# Fitting a helical minibinder to DivIVA

A protein surface that mixes greasy side chains with acidic ones poses two problems at once. A binder has to shield the hydrocarbon from water while leaving the nearby charges either solvated or paired. The site considered here, on the cell division protein DivIVA from Alicyclobacillaceae, is such a surface: a largely helical stretch of phenylalanine, leucine and isoleucine, interspersed with acids and glutamines.

The target sequence: MTKRYYSVREANERLPALREQIKELKQAREEITIRRLSIERKKREIKSVTPDQFFLEEAEIEFMLIAARQQIDHLEAQSIFIKDIDAGLIDFLTKIGDREGYLCWRNGEPSVRFWHGIEEGFSGRKPLFDQEI

The starting minibinder, 85 residues long, met the site with two helices: RRRRRGRGSRRGRRRRYRAAYRELRAAKANYLRAMRADLNEVKKLEKKGASDKELKAKIKEIGKKLKKLAKEVKKAYKKVKKAAQ

This is the structural model for those sequences.
Amino acid sequence: MTKRYYSVREANERLPALREQIKELKQAREEITIRRLSIERKKREIKSVTPDQFFLEEAEIEFMLIAARQQIDHLEAQSIFIKDIDAGLIDFLTKIGDREGYLCWRNGEPSVRFWHGIEEGFSGRKPLFDQEI
Amino acid sequence: RRRRRGRGSRRGRRRRYRAAYRELRAAKANYLRAMRADLNEVKKLEKKGASDKELKAKIKEIGKKLKKLAKEVKKAYKKVKKAAQ
């Protein structure tokens, strides 16, 4: 896939959709967890588990996992990277001068206001100044 | 040396169980094949530039289709349980 470089304005334009996409991914992970625990509990309660008794339940979890992976892959094809689903950490590929870097956003922040170099990550992120765009 | 067997009872049950189990395996394979093929269609739509809304709608449609195939898996599973009695 061809790399796409985001300006701060372009990254901010994506936030409403990204907030919804992160919410959906969190919900899917939570639902998968609940379903796995339910299957595990039922397996402990049954004296004799027959082969394939839980095939459909397990196949539904597989469907949910594949669908979630496709959503993540779709974002990555657009140079948007989910670094941490729980914390809602998102990186947008950008250029800082003539070098690559990431615009960094954490779910809950009102806008994209930080960046970091390729090698630095969230803990090393720096604020953007008004005229750096 | 020739081992005496009850006439058809045990062997007949095992044959019916094996046939029912083969049907269950086929129904499961059909379910997974359909699921994977339909999810690959989602990937193709994405590459053609489908919107997030269109992709979500397609995934919902796939879920409905898979519910029909799940009925065939459930039917085959019941046959296996019956044959195991």

Every structure and outcome here came from computer prediction, with no assay behind it. A script chose the swaps, and each design was made from and compared with the baseline, the best design up to that point.

## Along the binder's first helix

The first design was K28→F/V42→N. Binder K28 had formed a salt bridge with target D52 and rested against target F55, while binder V42 only grazed target Q70. Put simply, the pair was predicted to make the binder stick far less tightly. No reliable bound arrangement emerged, so there were no new contacts to inspect. Losing the charge pair was a plausible cause, but the two swaps could not be judged separately.

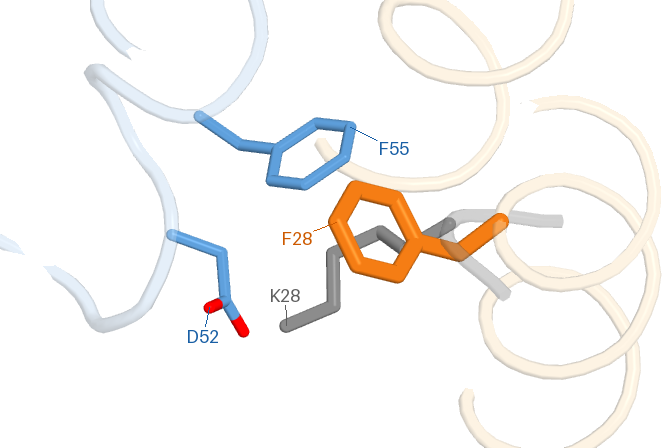
K28→F laid onto the earlier design's pose, with the old side chain in gray, the new one in orange and target D52 and F55 in blue. Here and below, any dashes link polar atoms that lie close in one sampled model; the text goes by what most predictions agree on, which may be fewer bonds.

## The second helix and the target's aromatic residues

Next came I59→R, at a binder position where isoleucine had only brushed target F63 and A67. Swapped into the baseline, arginine boosted predicted binding. It lay against target Q71, probably because its long, flexible side chain could reach polar surface that the short, branched isoleucine could not. I59→R was carried forward.

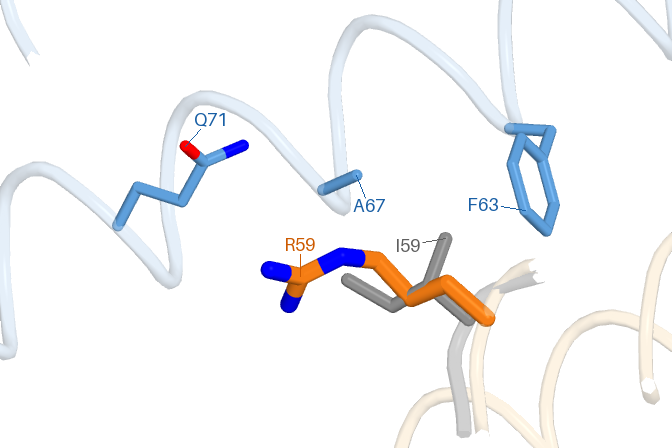
I59→R with target F63, A67 and Q71.

In R25→Q/G63→Q, neither of the original binder residues had kept up any contact with the target. The binder with both glutamines outbound the baseline in the prediction. Binder Q63 settled against target F63 and binder Q25 skimmed target D52, although a hydrogen bond from binder Y77 to target T50 disappeared. Replacing glycine may have added contact surface and steadied the helix, but neither swap was tried alone. Both joined the baseline.

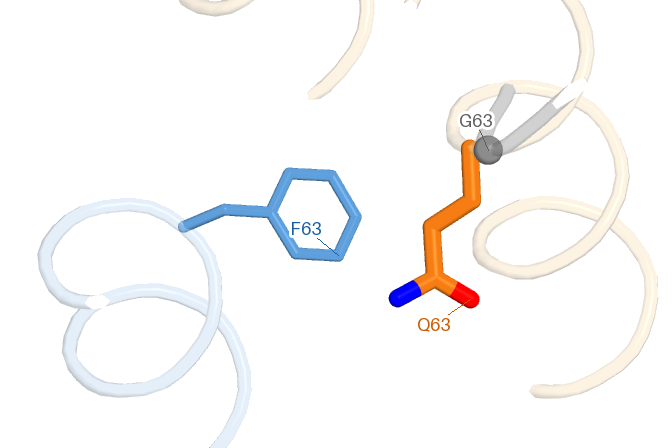
G63→Q beside target F63.

Farther along the second helix, Y77→L replaced a binder tyrosine that had leaned on target D52 and Q53. Incorporating leucine left the expected affinity about the same. It kept the contact with target D52 and gave up the one with Q53, suggesting that the ring and its hydroxyl contributed little here. The baseline kept its tyrosine.

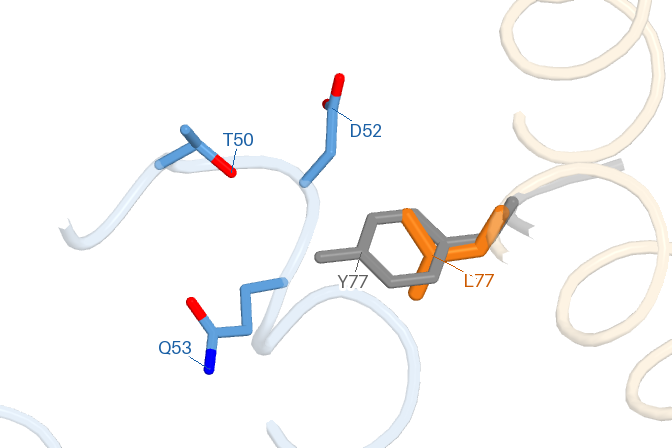
Y77→L with target T50, D52 and Q53.

## Around target F55 and L56

L32→F/K74→R changed both binder helices, where L32 had touched target F55 and K74 had touched target L56. In the model, this binder held the target less tightly. The phenylalanine reached target A59 as well as F55, and the arginine stayed against target L56, but binder D52 lost its hydrogen bond to target H74. Either swap could have been responsible, and neither was kept.

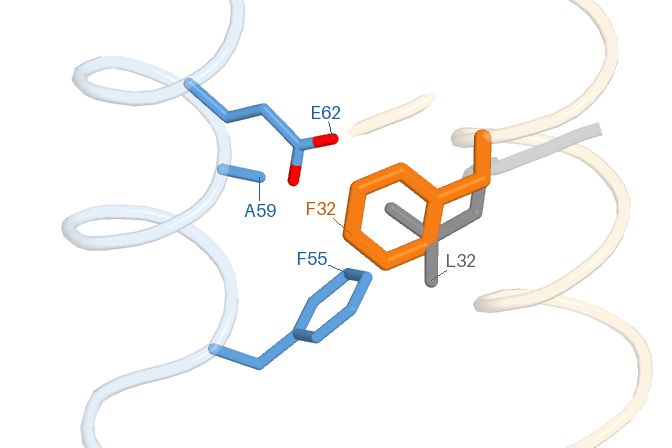
L32→F from the paired design, with target F55, A59 and E62.

The following design made L32→F alone, again replacing the binder leucine beside target F55. This change impaired predicted binding, showing that the phenylalanine was a liability even without K74→R. Its ring touched target F55, A59 and E62. Elsewhere, binder D52 met target Q21 and binder Y77 regained its bond to target T50, but binder E46 and D52 both lost their hydrogen bonds to target H74. The larger ring may have shifted the binder enough to disturb that distant end of the interface.

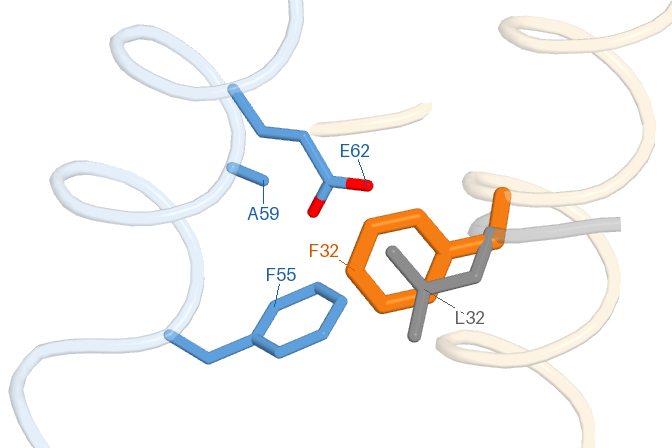
L32→F as a single swap, with target F55, A59 and E62.

L32→W/M35→W revisited the leucine next to target F55 and also changed binder M35, which had lain across target E62 and F63. The binder with two tryptophans was predicted to underperform the baseline by a wide margin. The model could not place it with confidence. Crowding would fit the earlier result with phenylalanine, though the blame could not be divided between the two rings.

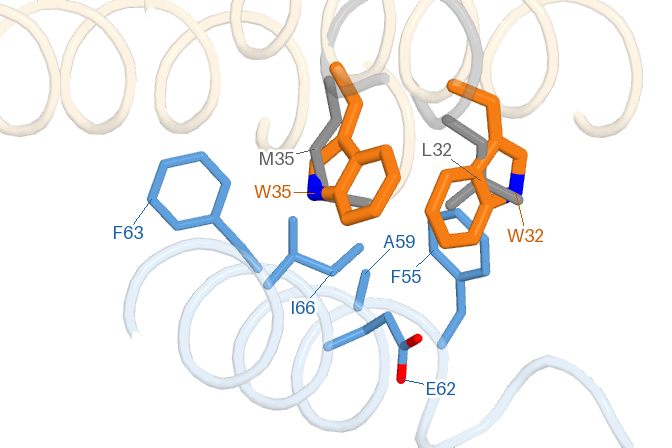
L32→W/M35→W with target F55, A59, E62, F63 and I66.

A70→F exchanged the binder's small alanine, which had sat against target L56, for an aromatic residue. Incorporating it sharply reduced the computed affinity and left no dependable complex. Phenylalanine can make a good partner for leucine, but only if there is room. Where a single methyl group already reached the target, a ring probably held the helices apart.

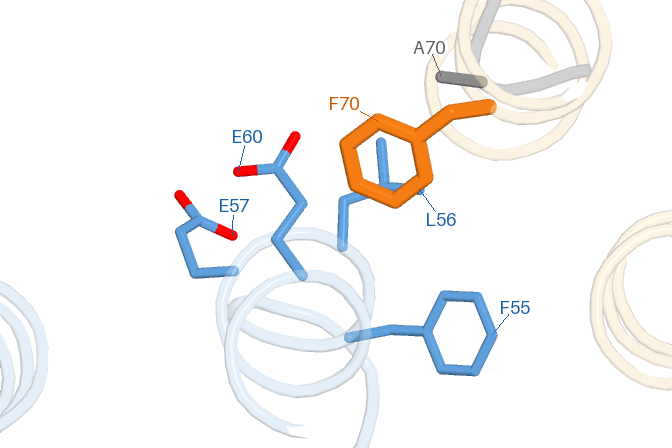
A70→F laid onto the earlier design's pose, with target F55, L56, E57 and E60.

L39→H/V73→Y altered two hydrophobic positions. Binder L39 had nestled against target F63 and I66, with a backbone hydrogen bond to target Q70, and binder V73 had contacted target F55 and L56. The modelled binder stuck far less tightly, and its position on the target became uncertain. Histidine would bring polar atoms to a greasy patch, and tyrosine needs much more space than valine, so either or both could have done the damage.

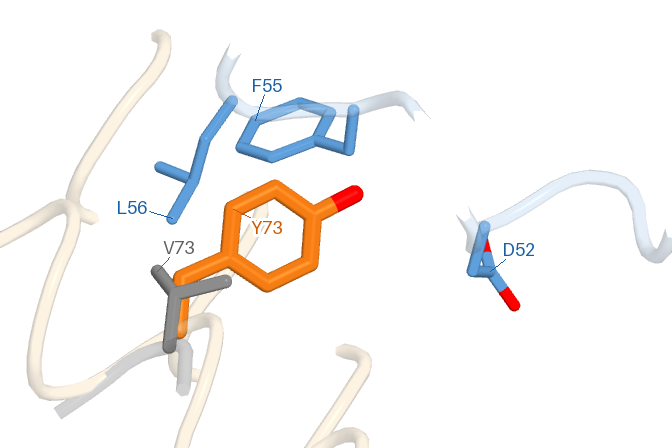
V73→Y laid onto the earlier design's pose, with target D52, F55 and L56.

## Polar contacts around the rim

K43→H changed a binder lysine that had made only glancing contact with target Q70. Swapped into the baseline, histidine did not appreciably alter predicted binding. It touched target Q70 just as lightly, and the hydrogen bond between binder Y77 and target T50 reappeared. The position seemed too peripheral for this exchange to matter, and lysine stayed.

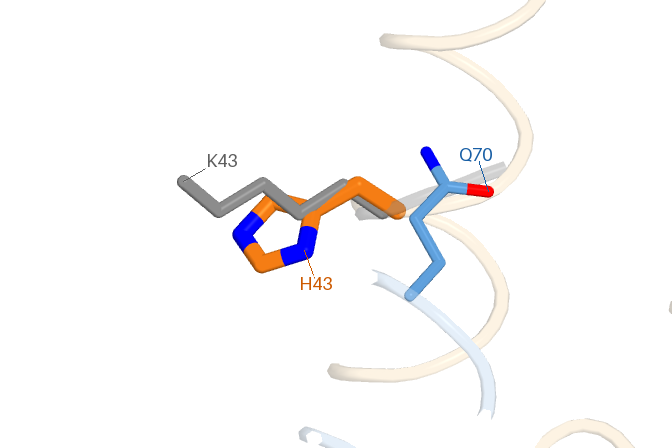
K43→H near target Q70.

The next design was R59→P/Y77→L. In the current baseline, binder R59 rested on target A67 and hydrogen-bonded to target Q70, while binder Y77 still met target D52 and Q53. The binder with this pair fell short of the baseline in predicted binding. Proline touched target F63 instead, leucine kept only target D52, and binder D52 lost a hydrogen bond to target Q21. Since Y77→L alone had made little difference, proline was the likely culprit: it cannot supply arginine's hydrogen bond and tends to distort a helix.

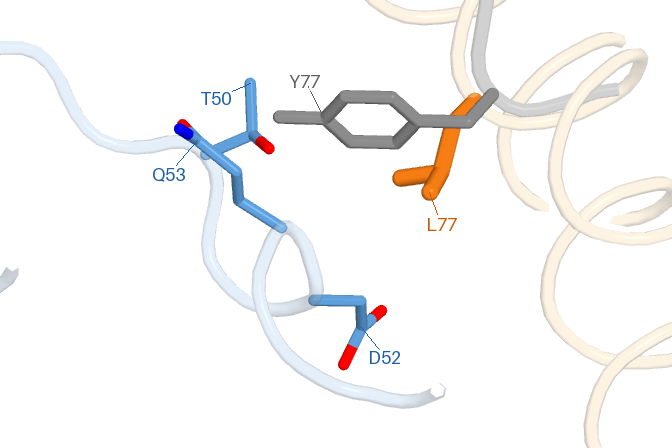
Y77→L from the paired design, with target T50, D52 and Q53.

K28→I returned to the binder lysine that paired with target D52 and lay against target F55. Incorporating isoleucine greatly reduced the expected affinity, and no trustworthy bound structure was found. This single swap echoed the first design. Isoleucine and phenylalanine both offer hydrocarbon to target F55, but neither can balance the aspartate's charge, so the salt bridge was probably what both designs lacked.

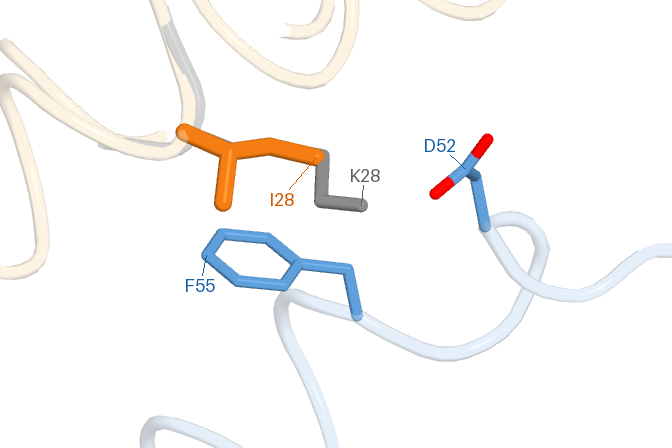
K28→I laid onto the earlier design's pose, with target D52 and F55.

L24→Q/D52→E touched opposite ends of the interface. Binder L24 had rested against target D52, while the binder's own D52 had hydrogen-bonded to target Q21 and H74. Put simply, this binder was predicted to stick about as well as before. The glutamine only brushed target D52, and the glutamate made faint contact with target Q21, Q71 and H74. Binder Y77 left target Q53 and bonded to the backbone of target D52. The original contacts may have been dispensable, or the new bond may have compensated. The baseline was unchanged.

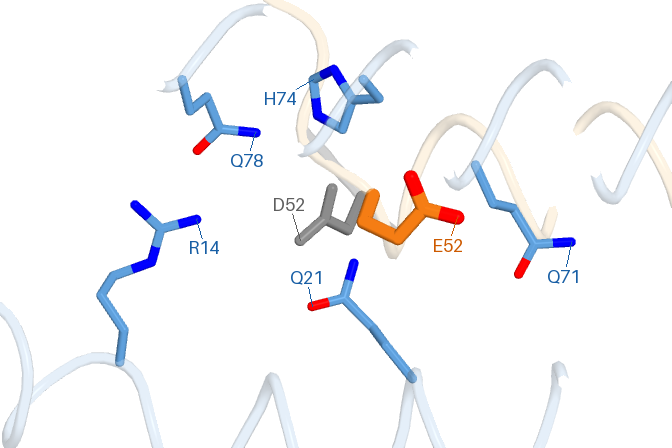
Binder D52→E with target R14, Q21, Q71, H74 and Q78.

## Near target H74

E46→S shortened a binder side chain that had both lain against target H74 and hydrogen-bonded to it. Swapped into the baseline, serine improved predicted binding. It preserved the hydrogen bond, and the backbone of binder A50, in the loop between the helices, formed another to the same histidine. Binder D52 lost its own bond to that histidine and sat near the like charge of target E24. The smaller side chain may have let the loop approach closely enough to outweigh those costs. E46→S was carried forward.

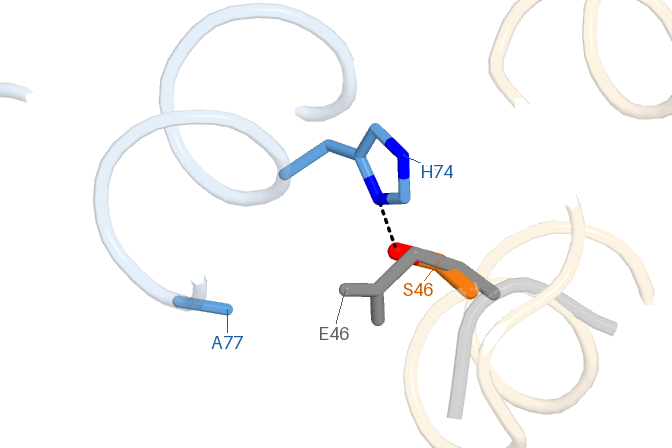
E46→S with target H74 and A77.

In L55→I/K56→Q, binder L55 had been in contact with target H74 and binder K56 had formed a salt bridge with target E24. The resulting binder underperformed the baseline in the model. Isoleucine still touched the histidine, but glutamine found no lasting partner. Binder A50 lost its bond to target H74 and binder I62 left target F63, although binder D52 no longer sat near target E24. The missing salt bridge was a reasonable suspect, but isoleucine's branched shape could also have moved the loop. Neither swap was kept.

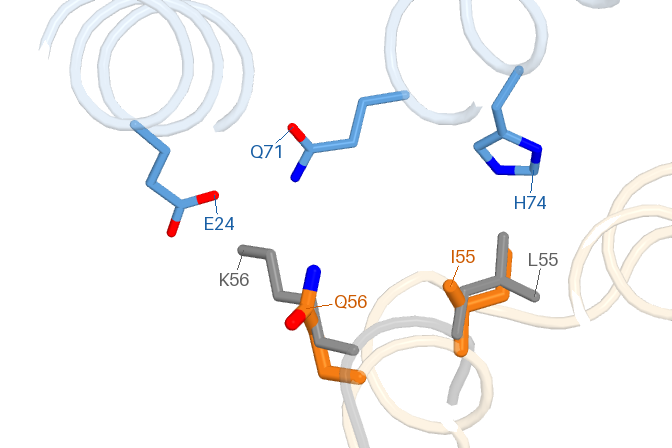
L55→I/K56→Q with target E24, Q71 and H74.

## Over target F63

M35→G/L39→F shrank one binder residue and enlarged another a turn away. M35 had covered target E62 and F63, while L39 had met target F63 and I66. Incorporating both left the predicted affinity roughly unchanged. Glycine scarcely reached target F63, but phenylalanine kept leucine's contacts, including the backbone bond to target Q70, and added target A67. Binder Y31 and R36 also met target F63. Binder D52 moved from target E24 back to H74, while binder R59 lost target A67 and Q70. Removing methionine may have made room for the ring, with gains and losses roughly cancelling. The baseline stood.

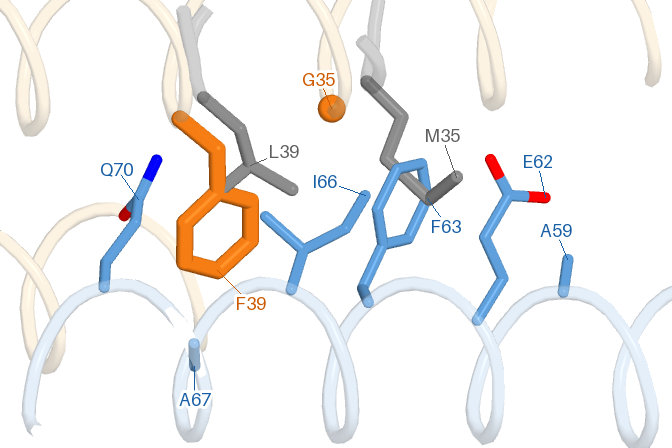
M35→G/L39→F with target A59, E62, F63, I66, A67 and Q70.

## What this target wants from a binder

The best design carried I59→R, R25→Q/G63→Q and E46→S. It had a confidently modelled interface and was predicted to bind far better than the starting design.

Its sequence: RRRRRGRGSRRGRRRRYRAAYRELQAAKANYLRAMRADLNEVKKLSKKGASDKELKAKRKEIQKKLKKLAKEVKKAYKKVKKAAQ

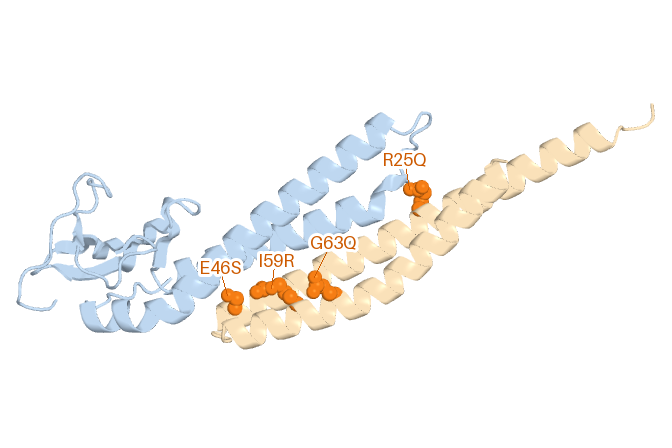
The final complex, with the target in pale blue, the binder in pale orange and the side chains that differ from the start as orange spheres.

The predictions favored a close-fitting hydrophobic center. Binder Y31, L32, A70 and V73 covered the patch around target F55 and L56, while binder M35, L39, I62 and L66 gathered around target F63. Position 70 was best left small, and position 32 did better with leucine than with phenylalanine. Every design that put a new aromatic ring into this center fared worse, except the one that also shrank a neighbor.

Around that center, the predictions favored lysines facing the target's acids, most clearly binder K28 against target D52 and more tentatively binder K56 against target E24. Binder R36 paired with target E62 but was never varied. The model also preferred a long polar arginine at binder position 59, a small hydrogen-bonding serine at 46 and, as a pair, glutamines at 25 and 63. Binder positions 24, 43, 52 and 77 tolerated the replacements tried. The changes to avoid, on this computed evidence, were extra bulk without extra room, proline in the second helix and a purely hydrophobic residue in place of binder K28.